Client: The target is the Arabidopsis Costars family protein At4g33640.

Target sequence: MNVDEEIQKLEEEIHRLGSRQTDGSYKVTFGVLFNDDRCANIFEALVGTLRAAKKRKIVAFEGELLLQGVHDKVEITLRPTPPPPQAAAATAASS

Starting minibinder: MDISKLSPRLQERWKDYSNEMMDFVIYFMKNGDKMSDKEFMRQTEYLERSFRKLMKEIEEELQ

Predicted starting complex, target first:
Amino acid sequence: MNVDEEIQKLEEEIHRLGSRQTDGSYKVTFGVLFNDDRCANIFEALVGTLRAAKKRKIVAFEGELLLQGVHDKVEITLRPTPPPPQAAAATAASS
Amino acid sequence: MDISKLSPRLQERWKDYSNEMMDFVIYFMKNGDKMSDKEFMRQTEYLERSFRKLMKEIEEELQ
């Protein structure tokens, strides 16, 4: 599975396990992701996938190194998914 | 985690894991800017596998 597919799966799992915020973002702790059985089977290196997603600005979290058992409480924020381009400007009345 | 209540064997396994984790942290602090994404993923994959194996052994002992 390539990095883009892993990041896509990461977004799906954060949607499943995380809590949706009022701005459409999702929040989940590293520990929740790491301890989830599905995530353990999907990601060969969850920390590596998270770092790649952070580099692409898809997720945000504090620090450069997430260690299982140490950083379980670190919060991962998934950015809101942009609306599909076809319907982004649905009416001429939009500002 | 409070490891003082684990068997001596598991306490030794936890110490071994902690040493490997610290070795990686030190290596990352010295060489992180030079680590390829592939190398980073391989090192963290190793630590993840080691941790999961250790946690499984702990869980089995506490059953």

Consultant: Every structure and binding effect here is predicted by computation, not measured in a laboratory.

Client: Binder Glu45 lies against target Glu44. Binder Glu48 touches target Phe34, Ala45 and Leu46, and hydrogen-bonds to the target backbone at Leu46 and Val47. Do E45L and E48K strengthen or weaken the predicted complex?

Consultant: They weaken it greatly, and no reliable pose emerges. Lysine cannot accept hydrogen bonds from backbone amides as glutamate can, which may be the cause, though the two replacements aren't separated.

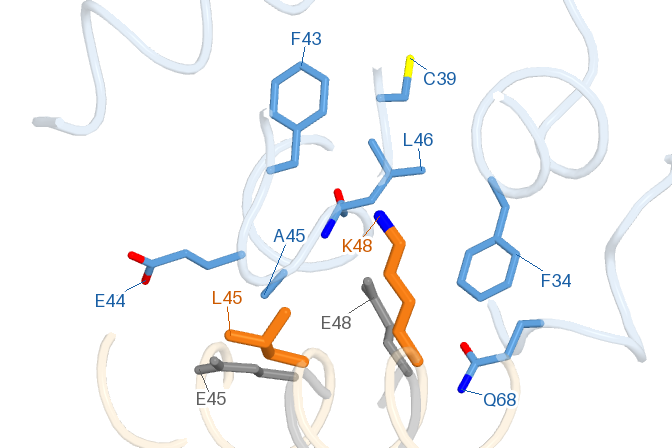
E48K and E45L overlaid on the parent's pose near target Phe34, Glu44 and Leu46, with old side chains gray, new ones orange and target residues blue. Only one of the repeated predictions is pictured each time, with dashes for its possible hydrogen bonds; the text counts only contacts that most of the models share.

Client: Binder Phe24 rests on target Leu65, and binder Phe51 on target Phe34, Gln68 and Gly69. What's the effect of F24Y with F51M?

Consultant: Negative for predicted binding, with the binder's placement uncertain. Either a hydroxyl beside a greasy leucine or the loss of a flat ring at binder position 51 could be responsible.

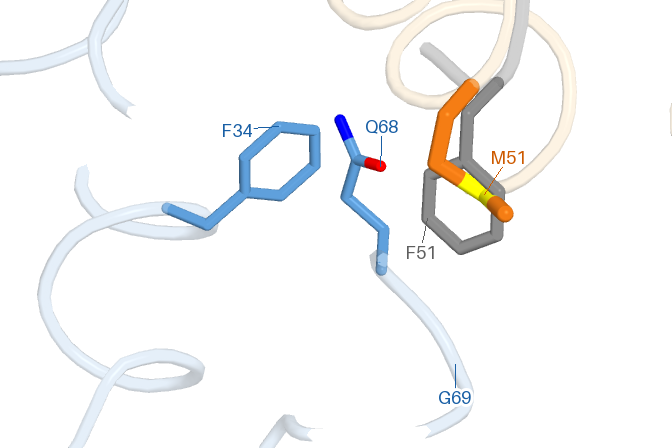
F51M beside target Phe34, Gln68 and Gly69.

Client: Binder Leu47 has a backbone hydrogen bond with target Gln68. Binder Arg52 touches target Phe34 and Ala40, bonding to the former's backbone. Would a variant with L47K, R52V, E45N and E48V outcompete the parent sequence?

Consultant: No, it's predicted to lose badly, and it finds no dependable pose. Valine's side chain cannot hydrogen-bond, so two polar anchors probably disappear together.

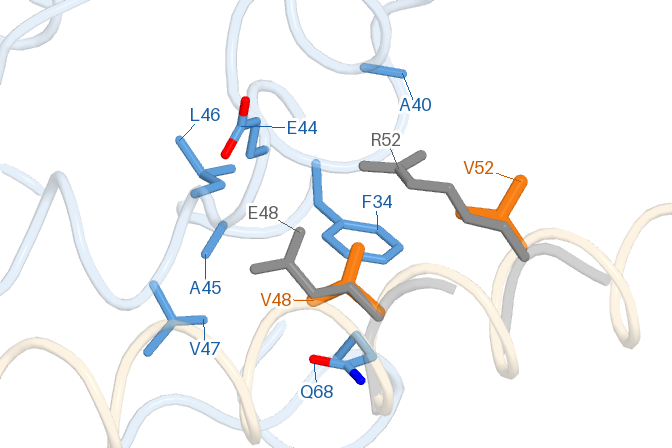
E48V and R52V overlaid on the parent's pose near target Phe34, Ala40, Leu46 and Val47.

Client: Does F51Y alone, at the ring touching target Phe34, Gln68 and Gly69, strengthen or weaken the modelled complex?

Consultant: It strengthens it, and this variant becomes the parent sequence. Tyrosine touches the same three residues, so the contacts don't explain the gain. Perhaps a ring with a polar tip suits a site that is part aromatic, part polar loop.

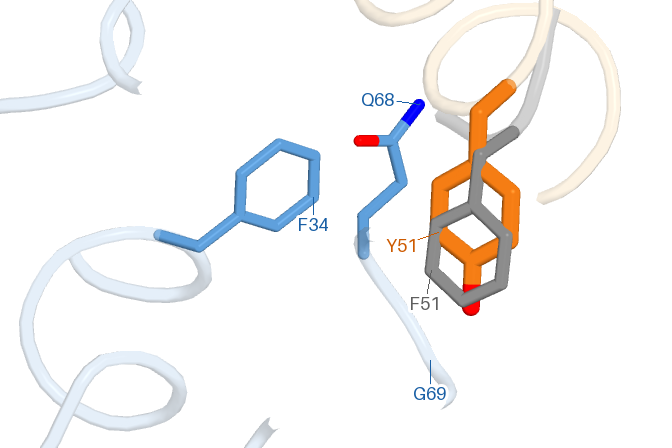
F51Y beside target Phe34, Gln68 and Gly69.

Client: Binder Gln43 makes no lasting contact with the target. What's the effect of Q43D?

Consultant: Neutral, by prediction, so the parent stays. Aspartate doesn't engage the target either, which is probably why the added charge matters little.

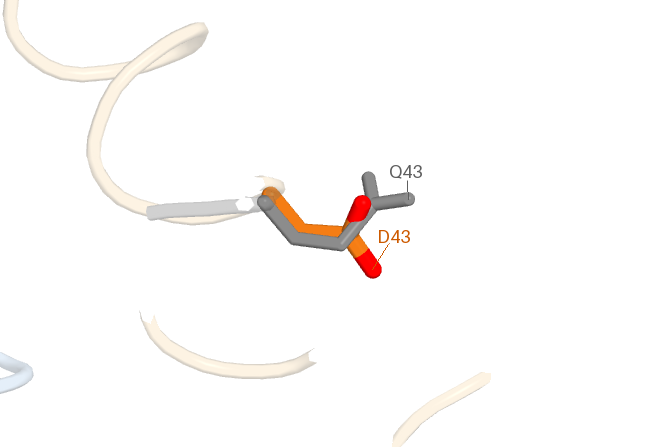
Q43D, with no target residue close enough to draw.

Client: Would Q43D combined with E45G, which replaces the glutamate lying against target Glu44, outcompete the parent sequence?

Consultant: Yes, it's expected to, and both replacements carry forward. Binder Gly45 only grazes target Glu44 and Ala45, while binder Met41 gains a contact with target Met1. Since Q43D alone is neutral, E45G is the likely contributor, plausibly by relieving repulsion between two negative side chains.

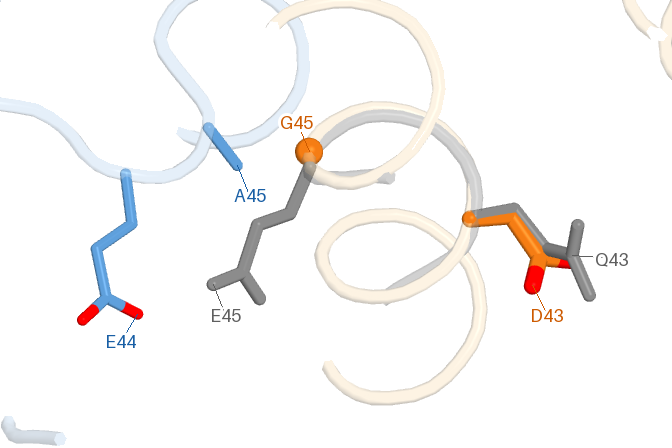
E45G and Q43D, shown with target Glu44 and Ala45.

Client: Binder Met41 now touches target Met1, Ala45 and Gly48. Does M41A, with L47Y, E48R and R52H at the hydrogen-bonding positions, strengthen or weaken the predicted complex?

Consultant: It weakens it severely, leaving no trustworthy pose. Arginine reverses the charge at binder position 48 and alanine offers little packing surface, but any of the four could contribute.

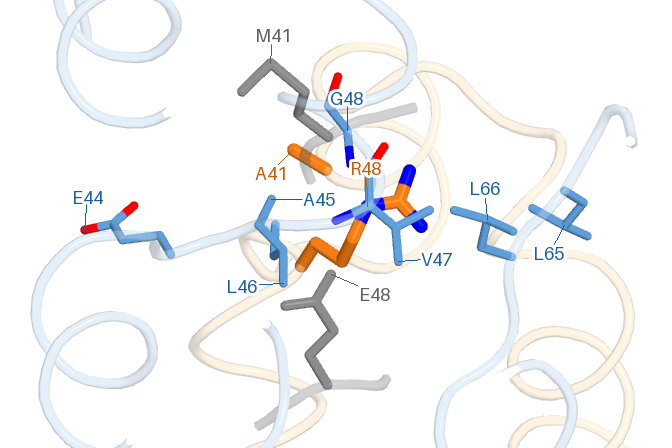
M41A and E48R overlaid on the parent's pose near target Ala45, Leu46, Val47 and Gly48.

Client: Neither Glu20, in the binder's first helix, nor Ser50, in its second, touches the target consistently. What do E20D and S50F do?

Consultant: Little, in predicted binding, and neither is kept. Both new residues stay off the target, so the added ring apparently has nothing there to rest on.

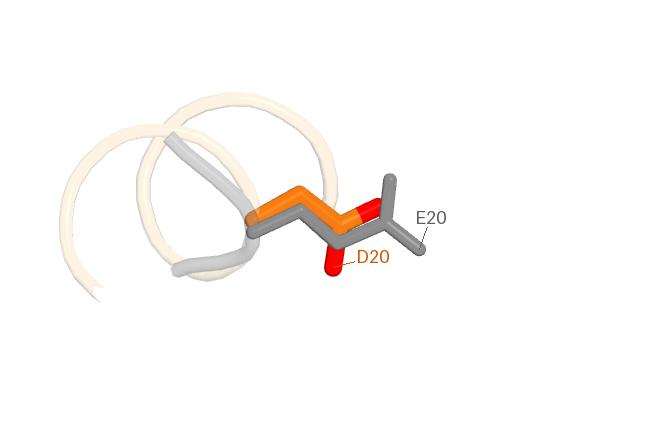
E20D, with no target residue within drawing range.

Client: Binder Glu12 also lacks a regular target partner. Would the E12R variant outcompete the parent sequence?

Consultant: Plausibly not; they look evenly matched in the predictions, and the parent stands. Arginine finds no partner either, so charge here seems unimportant.

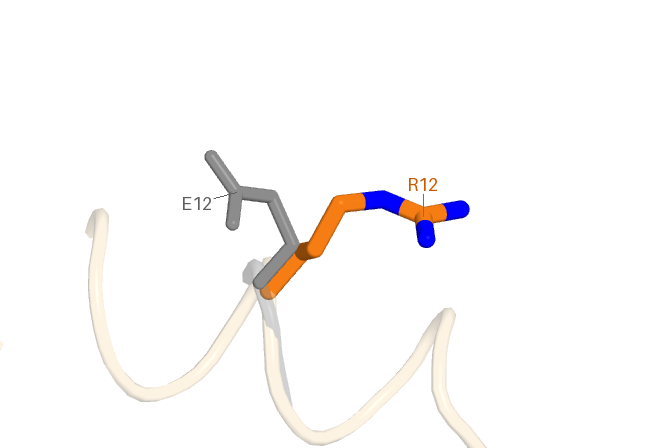
E12R, with no target residue near enough to show.

Client: Binder Phe28 lies against target Glu64 and Leu65, while binder Ser4, Asp16 and Asp43 have no stable contacts. Do S4E, D16R, F28Y and D43Q strengthen or weaken the computed complex?

Consultant: They weaken it. Binder Tyr28 keeps target Leu65, loses Glu64 and hydrogen-bonds to target Arg51, which also gains a backbone hydrogen bond with binder Met35. Binder Met41 loses target Met1. The new bonds may not repay the lost packing, though no single replacement can be blamed.

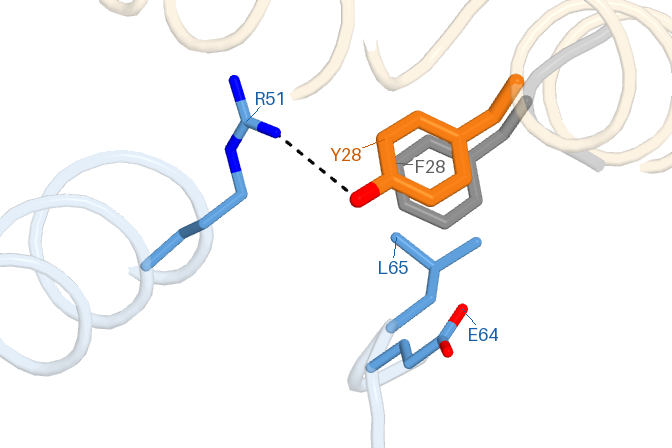
F28Y among target Arg51, Glu64 and Leu65.

Client: Binder Val25 touches target Leu67, whereas binder Met55 and Ile58 have no persistent contacts. What's the effect of V25I, M55E and I58V together with F28Y?

Consultant: Strongly negative, as modelled. Binder Ile25 only brushes target Leu65 and Leu67, binder Tyr28 bonds to target Glu64 while keeping Leu65, and binder Thr44 loses target Val47. The hydrophobic face may fit less snugly. Both variants containing F28Y fare poorly, but neither isolates it.

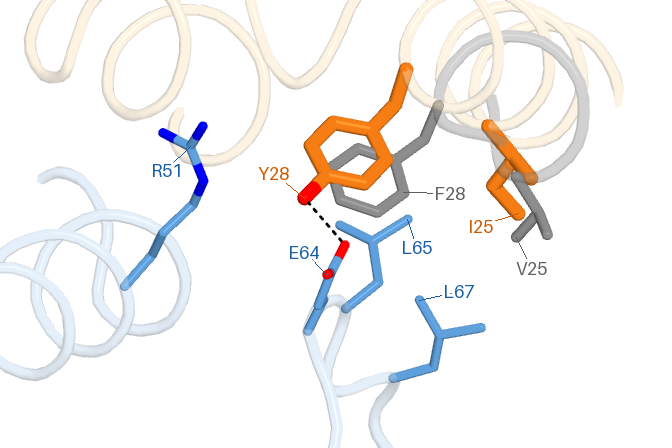
F28Y and V25I near target Arg51, Glu64, Leu65 and Leu67.

Client: Binder Met21 rests on target Leu67, and binder Gly32 has a backbone hydrogen bond with target Arg51. Would M21H and G32Y, with E48M and R52L beside target Phe34, outcompete the parent sequence?

Consultant: No, that variant is expected to lose by a wide margin, and its position on the target is unresolved. Methionine has roughly glutamate's reach without its carboxylate, a plausible cause, although three other residues change too.

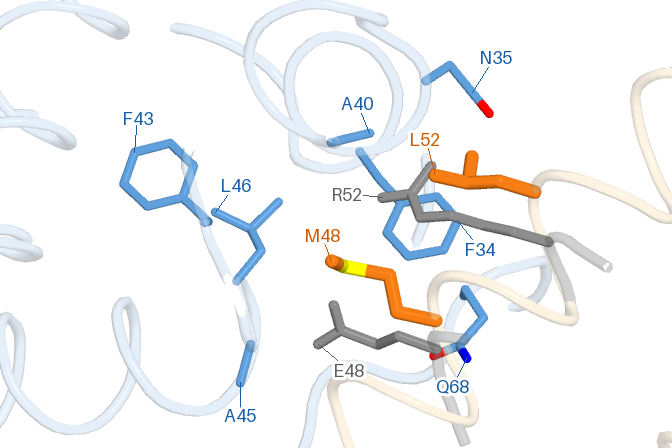
E48M and R52L near target Phe34, Ala40, Ala45 and Leu46.

Client: Binder Tyr17 hydrogen-bonds to target Gln68, and binder Thr44 sits against target Val47. Do Y17H and T44S, with M21G and E48G, strengthen or weaken the predicted complex?

Consultant: They weaken it sharply. All four smaller residues make only glancing contact, although binder Val25 picks up target Leu65. The variant probably gives up too much packing and hydrogen bonding, and two more glycines may loosen the helices.

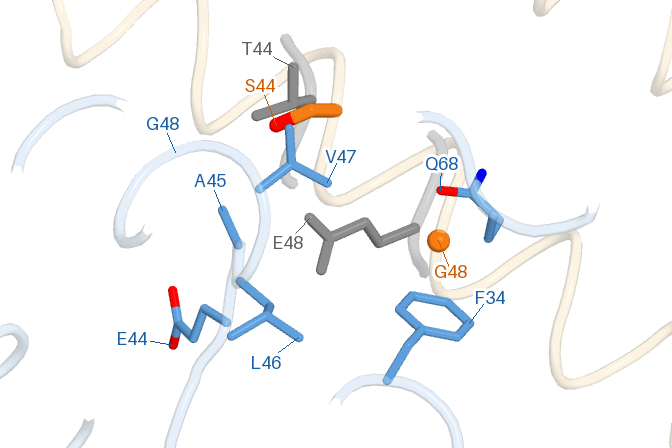
E48G and T44S near target Phe34, Ala45, Val47, Gly48 and Gln68.

Client: Binder Arg13, like Glu20, has no regular contact with the target. What's the effect of R13N with E20D?

Consultant: Neutral for computed binding, so the parent is unchanged. Both shorter side chains remain unengaged, which likely explains it.

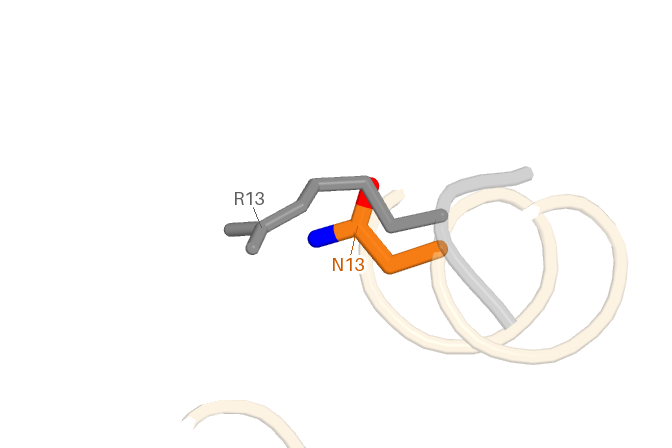
R13N, with no target residue close enough to appear.

Client: Binder Met41 meets target Met1, Ala45 and Gly48, and binder Gly45 skims target Glu44 and Ala45. Would M41E with G45P outcompete the parent sequence?

Consultant: No, it's predicted to fall far behind, with no convincing pose. Proline may distort the binder's second helix, and glutamate puts a charge where methionine provides nonpolar packing. Either could be enough.

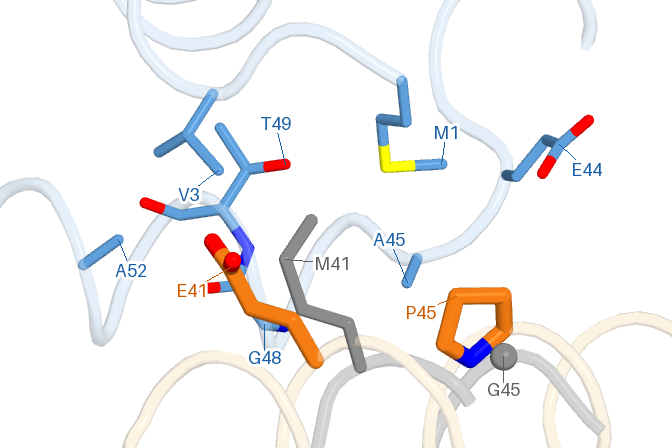
M41E and G45P overlaid on the parent's pose near target Met1, Glu44, Ala45 and Gly48.

Client: Binder Arg52 touches target Phe34 and Ala40 and bonds to Phe34's backbone; binder Glu12, Ser18 and Glu20 have no lasting contacts. Do E12R, S18L, E20D and R52L strengthen or weaken the modelled complex?

Consultant: They strengthen it, and all four enter the parent sequence. Binder Leu52 keeps only the packing against target Phe34, while binder Glu48 adds packing against target Val47. E12R and E20D appear in neutral variants, which points toward S18L or R52L without separating them. Leucine favors helices and suits an aromatic neighbor, so either might help.

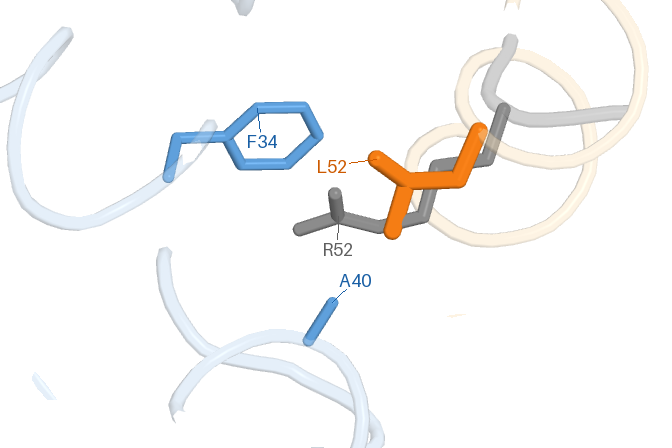
R52L beside target Phe34 and Ala40.

Client: Binder Glu48 now touches target Phe34, Ala45, Leu46 and Val47, still bonding to the backbone of the latter two. What's the effect of E48I?

Consultant: Negative, heavily so in the prediction, and no credible pose remains. This replacement isolates the position. Isoleucine offers packing but cannot accept hydrogen bonds, so the carboxylate probably anchors the binder by capping exposed amides at the start of a target helix. That fits the large loss in every variant replacing it.

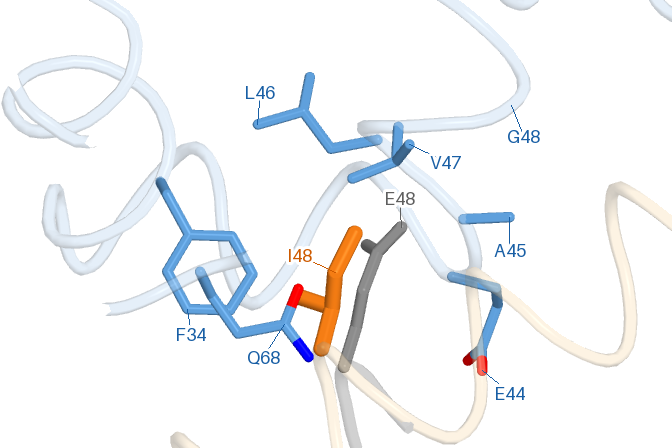
E48I overlaid on the parent's pose near target Phe34, Ala45, Leu46 and Val47.

Client: Which design comes out best overall?

Consultant: The one carrying E12R, S18L, E20D, Q43D, E45G, F51Y and R52L. It's predicted to bind far better than the start, with a confidently modelled interface.

Its sequence: MDISKLSPRLQRRWKDYLNDMMDFVIYFMKNGDKMSDKEFMRDTGYLERSYLKLMKEIEEELQ

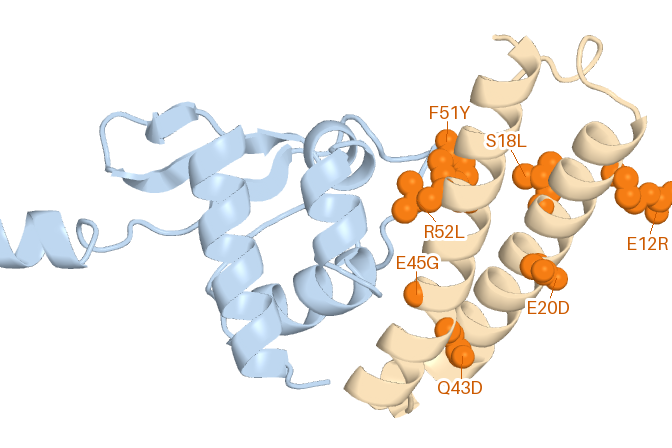
The whole final complex, with the target pale blue, the binder pale orange and side chains that differ from the start as orange spheres.

Client: What does this target want from a binder?

Consultant: Above all, the predictions favor glutamate at binder position 48, facing the backbone of target Leu46 and Val47. Around target Phe34, they prefer tyrosine to phenylalanine at binder position 51 and accept leucine at 52. Near target Glu44, they favor glycine over glutamate at binder position 45, and binder Arg49 forms a salt bridge with that same target residue in the best design.

They also favor keeping the hydrophobic face: binder Met21, Phe24, Val25 and Phe28 over target loop residues Leu65 and Leu67, and binder Phe40, Met41 and Thr44 around target Val47 and Gly48. Binder Tyr17 and Leu47 hydrogen-bond with target Gln68, and binder Asp37 pairs with target Lys55, though none of these positions is tested alone.

The predictions argue most clearly against replacing binder Glu48. Less certainly, they disfavor shrinking the binder's packing residues, tyrosine at 24 or 28, charge at 41, proline at 45 and losing the ring at 51.